The starting design is an 82-residue minibinder that lays its second helix across a largely helical target, an RNA polymerase alpha subunit C-terminal domain-containing protein from Gammaproteobacteria. All structures and outcomes here are computed predictions, untested by experiment.

Target sequence: MNPDLSKKAVNKIESLCQLGCTQVNELLEKAEKGHDIEELSGFSKTEISMIIDELIEIMSVYEDEK

Starting design: SRLRRYRRAAAKGKPRPSSIQLRIRFAIILGSKPNPQLAEPFKKILKDAGINLNEPPNASEKTLAKTLELIKKLIKEAIRNQ

Backbone model:
């Protein structure tokens, strides 16, 4: 889905995952509300969008709702 | 929830194996942190499926998707038992 993720972006996603689900969910809430995301400050707007989309997909594997 | 549904609908083709393999990697990281006992079962699942996360994917899309589901199941069971 996001075939052009840079290695830098993949490494950032990995480091965010290592923080845990709580921190990733907080980051995704900021993104949903349109708040600045300090953790992603080194990325372009396009890269930030791709990272957020990938984190949403990753977190969807933990959904338990029908 | 609306964003997740929109993302799936916007995807016009099958997910690429590289994308599915990355999701496996990230799911293992997120699952292993609260449940370190899952590290060995995860390794076994990857080995049995012929998946090496350090290399480009050479497993089929179907195999990668199935592996992701198995990992998700183990994580859910571990959480439920907490």

On helix 2, the binder's L22, F26, I29 and L30 cover a strip of the target that includes V10, I13, C17, C21 and I58. Binder R23 and R25 form salt bridges with target E54 and E14, respectively. Helix 1 touches target I56, while helix 4 rests on target V61 and Y62. This is the first working design, and each edit is made to the working design and judged against it.

Problem: What does F to D at position 26 do?

Solution: It is predicted to weaken binding greatly. The ring of F26 lies against target I13, E14, C17 and I58, whereas aspartate leaves the binder without a reliable placement. A short, charged side chain probably suits neither the hydrophobic patch nor the acidic E14.

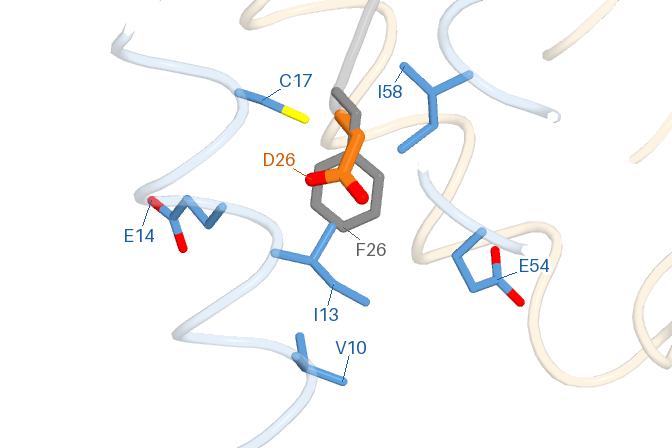
F to D at position 26, with the old side chain gray, the new one orange and target residues, including I13, E14, C17 and I58, blue. Each close-up shows one of several predicted models, with close polar atoms joined by dashes; the text follows the consensus of the predictions, so the two can differ.

Problem: How does F to H at position 26 fare with I to Q at position 29?

Solution: This design is predicted to bind worse, and its position on the target is uncertain. Binder I29 normally extends the F26 patch over target E14, C17 and Q18. Both replacements are more polar and may be costlier to bury, though their effects cannot be separated.

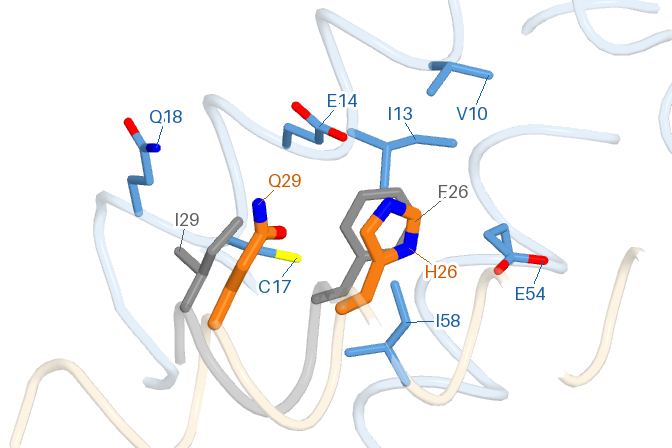
F to H at position 26 and I to Q at position 29, with target I13, E14, C17, Q18 and I58.

Problem: What follows from L to A at position 3?

Solution: The edit is predicted to be harmless. Alanine gives up the leucine's packing against target I56, suggesting that this helix 1 contact contributes little. With no gain, L3 stays.

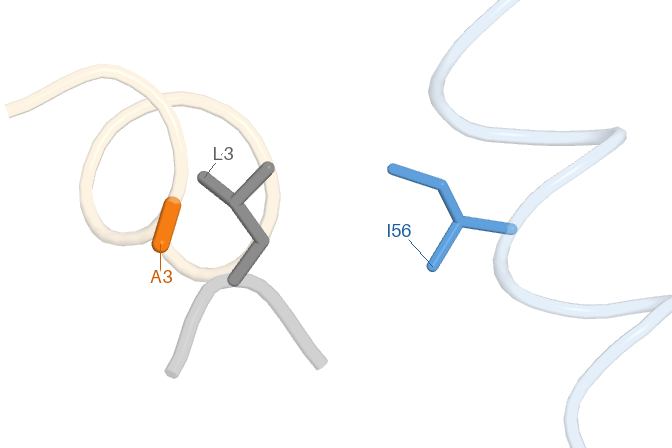
L to A at position 3, with target I56.

Problem: What about R to H at position 7?

Solution: Predicted binding is about the same. The arginine, on helix 1, only grazes target D53 and E57, so there is probably little to lose. Histidine makes no lasting contact, and the binder shifts.

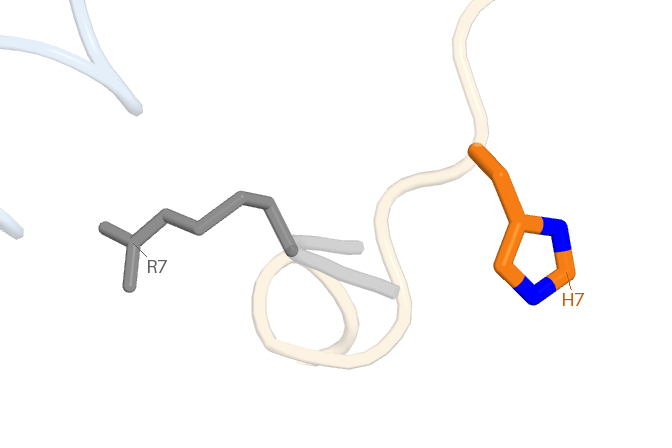
R to H at position 7, with the old binder overlaid on the new placement.

Problem: How does F to V at position 26 compare?

Solution: It is predicted to be damaging, and the binder finds no dependable fit. Valine is hydrophobic but probably too small to span target I13, C17 and I58 as the ring does.

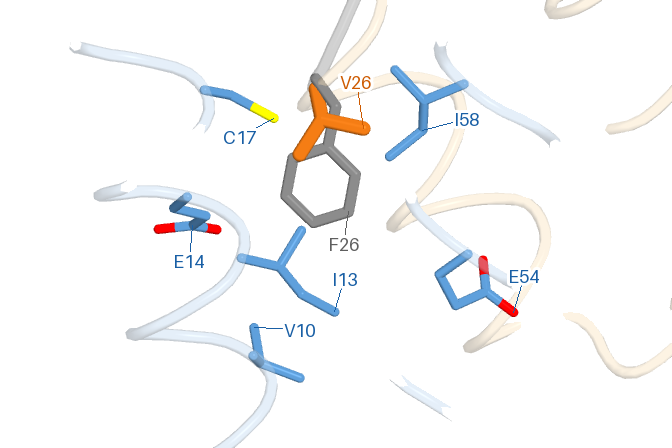
F to V at position 26, with target I13, E14, C17 and I58.

Problem: What happens with A to N at position 27?

Solution: The design is predicted to bind far worse, with no clear docking position. Binder A27 has no stable contact with the target, so lost contacts do not explain this. A larger, polar residue may crowd its neighbours or destabilize helix 2.

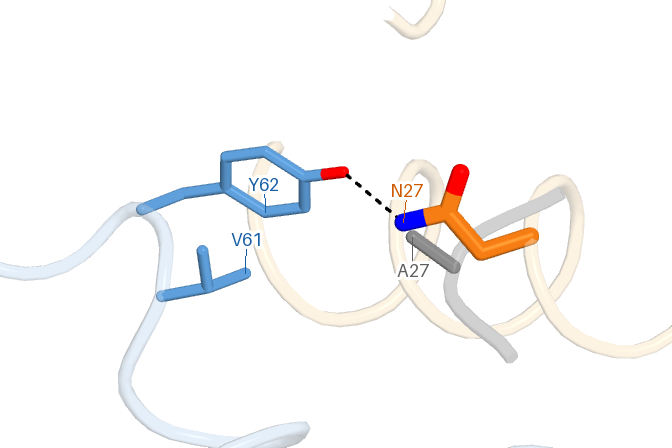
A to N at position 27, with target V61 and Y62.

Problem: What comes of R to S at position 16 together with K to Q at position 33?

Solution: The pair is predicted to strengthen binding and enters the working design. In a binder loop, position 16 goes from brushing target P3 to brushing N2. On helix 2, Q33 keeps the lysine's hydrogen bond to the backbone of target Q18 but sheds its packing against Q18, L19 and G20. Elsewhere, binder Y6 meets target I56, and binder L30 meets target M59. That added packing may help, but neither edit can be credited alone.

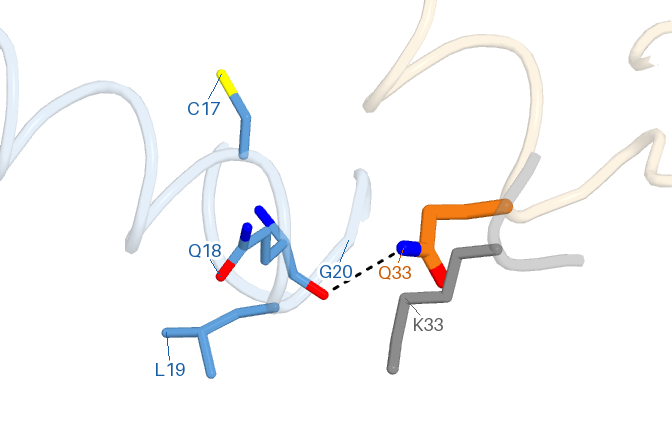
K to Q at position 33, with target C17, Q18, L19 and G20.

Problem: How do L to P at position 3 and R to K at position 25 fare together?

Solution: They are predicted to be tolerated, without benefit. Proline loses the contact with target I56, while lysine, still positive, preserves the salt bridge to target E14. The binder shifts, and its Y6 moves from target I56 to I48 and S49.

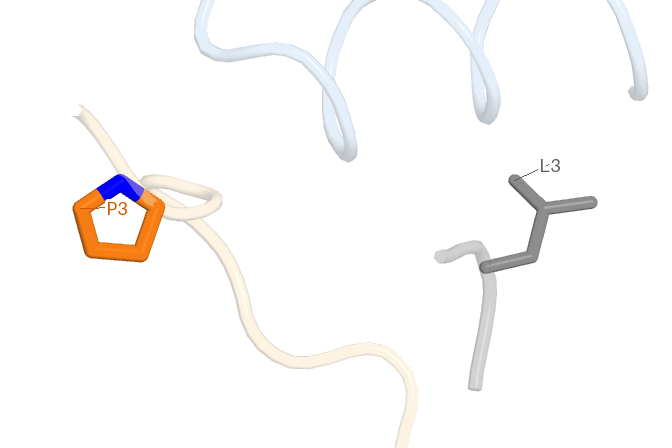
L to P at position 3, with the old binder overlaid on the new placement.

Problem: Does L to R at position 3 matter?

Solution: It is predicted to leave binding much as it was. Arginine does not keep the contact with target I56, and binder L30 lets go of target M59. Position 3 again seems undemanding.

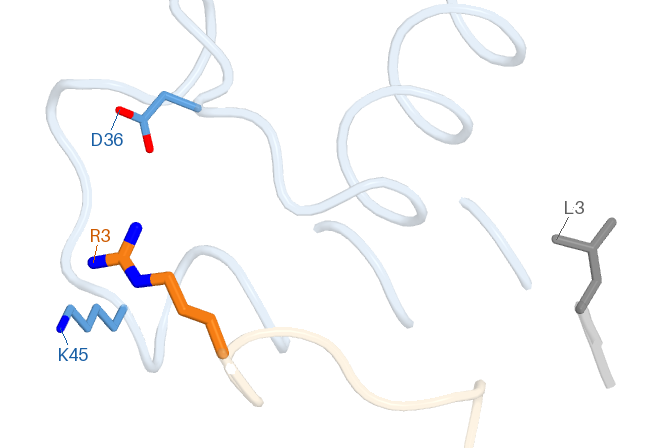
L to R at position 3, overlaid on the new placement, with target D36 and K45.

Problem: What does S to T at position 19 do?

Solution: The edit is predicted to be advantageous and is carried forward. Serine, on helix 2, has no regular partner, while threonine, with its extra methyl group, just reaches target P3. As the binder shifts, its R8 gains a salt bridge to target E63, and its Y6 leaves target A31 and I56. The repositioning may matter more than threonine's faint contact.

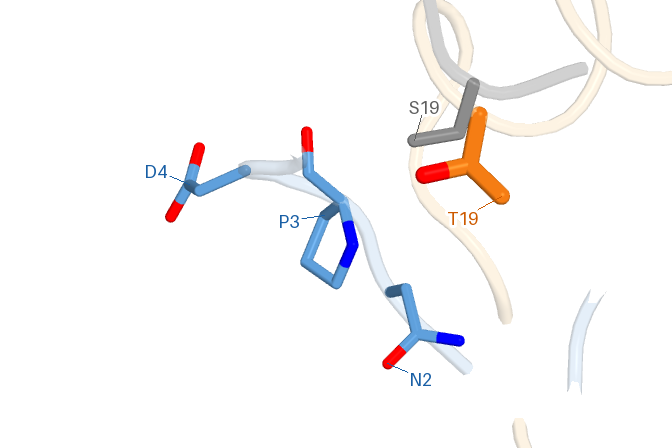
S to T at position 19, with target N2, P3 and D4.

Problem: What about I to V at position 29?

Solution: This is predicted to be harmless but no better, so I29 stays. Valine, also branched and hydrophobic, covers the same target E14, C17 and Q18, which may be enough. The binder moves, trading its R8 salt bridge for renewed packing of Y6 against target I56.

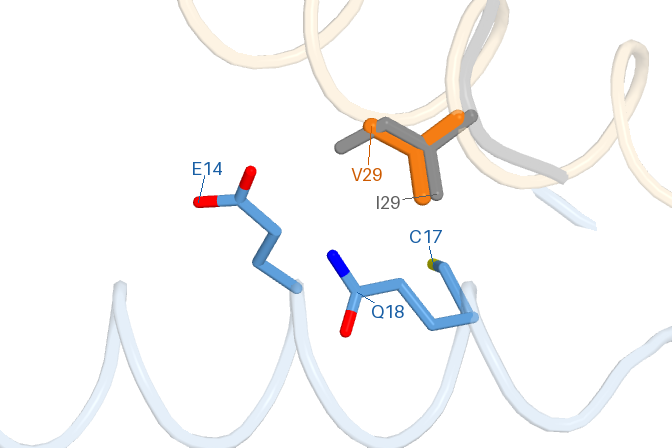
I to V at position 29, with target E14, C17 and Q18.

Problem: What follows from P to E at position 34?

Solution: The design is predicted to bind far better and becomes the working design. Proline only skims target Y62, whereas glutamate lies against target C21 and hydrogen-bonds to its backbone. Binder R25 also adds packing against target E14. The new bond plausibly anchors this end of helix 2, and removing proline may relax the local backbone.

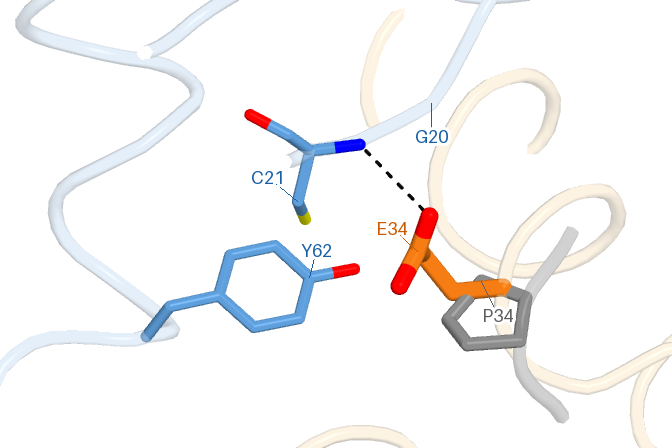
P to E at position 34, with target G20, C21 and Y62.

Problem: How does R to E at position 2 compare?

Solution: The charge reversal is predicted to be tolerated, with no gain. Binder position 2 loses its salt bridge to target E32, but R4, nearby on helix 1, takes up that pairing and probably compensates.

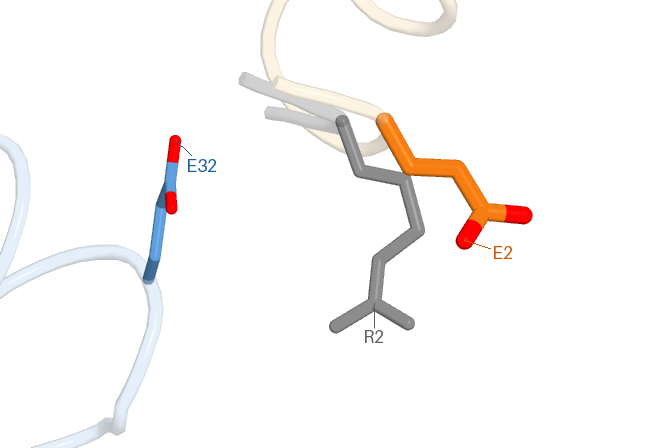
R to E at position 2, with target E32.

Problem: What happens with E to I at position 34?

Solution: It is predicted to be very harmful, so E34 stays. Isoleucine's side chain cannot hydrogen-bond to the backbone of target C21. The binder sits in a different arrangement, with I34 against target I48 and K45, which supports the idea of glutamate as an anchor.

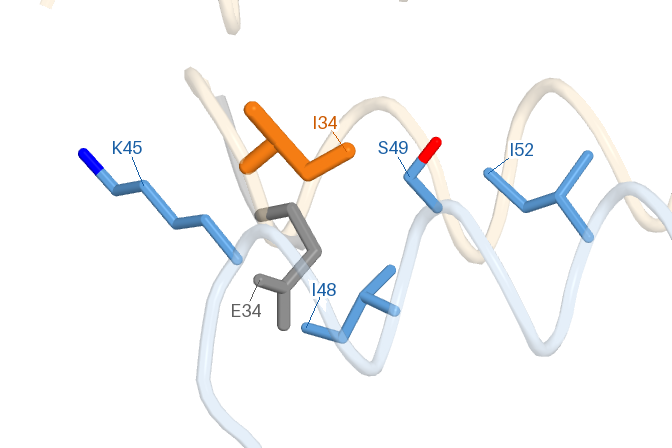
E to I at position 34, overlaid on the new placement, with target K45, I48, S49 and I52.

Problem: Does R to K at position 7 matter?

Solution: The design is predicted to bind about as well. In the working design, R7 now hydrogen-bonds to target S49, forms a salt bridge with D53 and lies against I56. Lysine holds none of these, so the contacts do not explain the even outcome.

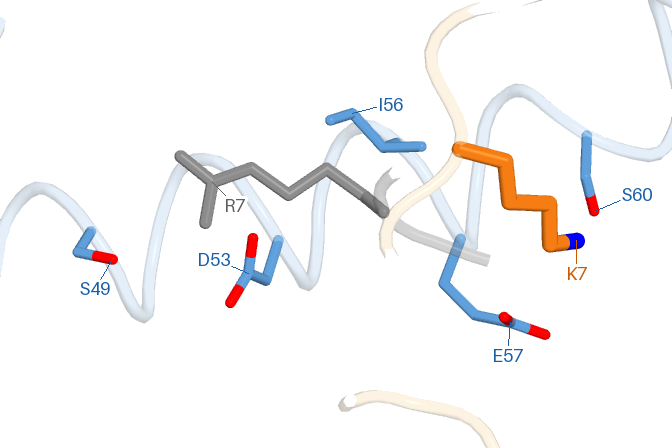
R to K at position 7, with target S49, D53 and I56.

Problem: What comes of R to D at position 7 with R to L at position 25?

Solution: Together they are predicted to be neutral, and neither is kept. Aspartate drops the contacts with target S49, D53 and I56, leucine rests against target E14 without a salt bridge, and the binder shifts. These charge pairs may be worth little because water competes for them.

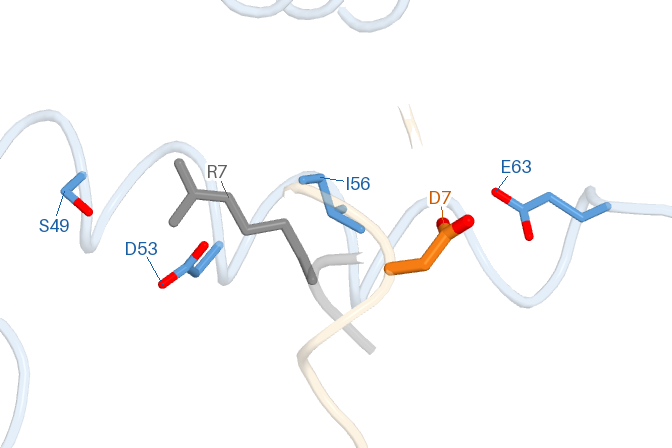
R to D at position 7, overlaid on the new placement, with target S49, D53, I56 and E63.

The best design of the series carries R to S at position 16, S to T at position 19, K to Q at position 33 and P to E at position 34. It is predicted to bind far better than the start, with a confidently modelled interface.

Final design: SRLRRYRRAAAKGKPSPSTIQLRIRFAIILGSQENPQLAEPFKKILKDAGINLNEPPNASEKTLAKTLELIKKLIKEAIRNQ

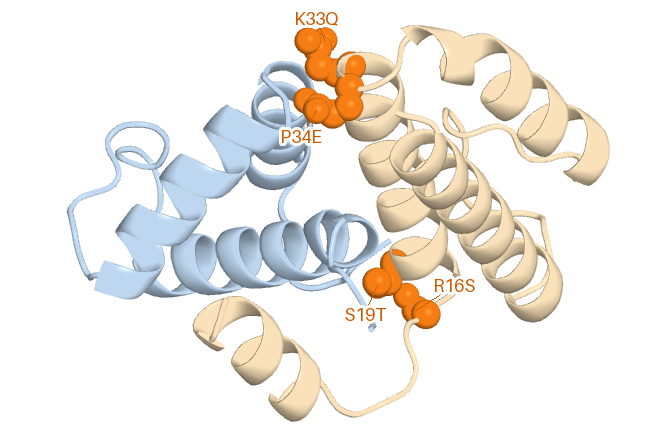
The final complex, with the target pale blue, the binder pale orange and side chains that differ from the start as orange spheres.

Against this target, the predictions favor a hydrophobic face on helix 2. At its centre, F26 covers target V10, I13, E14 and I58, flanked by binder L22, L30 and either isoleucine or valine at position 29. They also favor glutamate at position 34, bonded to the backbone of target C21, along with threonine at position 19 and the binder's S16 and Q33 as a pair. Helix 4 adds packing against target V61 and Y62, though no design tests its residues, or L22 and L30.

Binder positions 2, 3, 7 and 25 accept varied side chains, even at the cost of a modelled salt bridge. The predictions argue against smaller or more polar residues at position 26, asparagine in place of the small A27, and proline or isoleucine at position 34.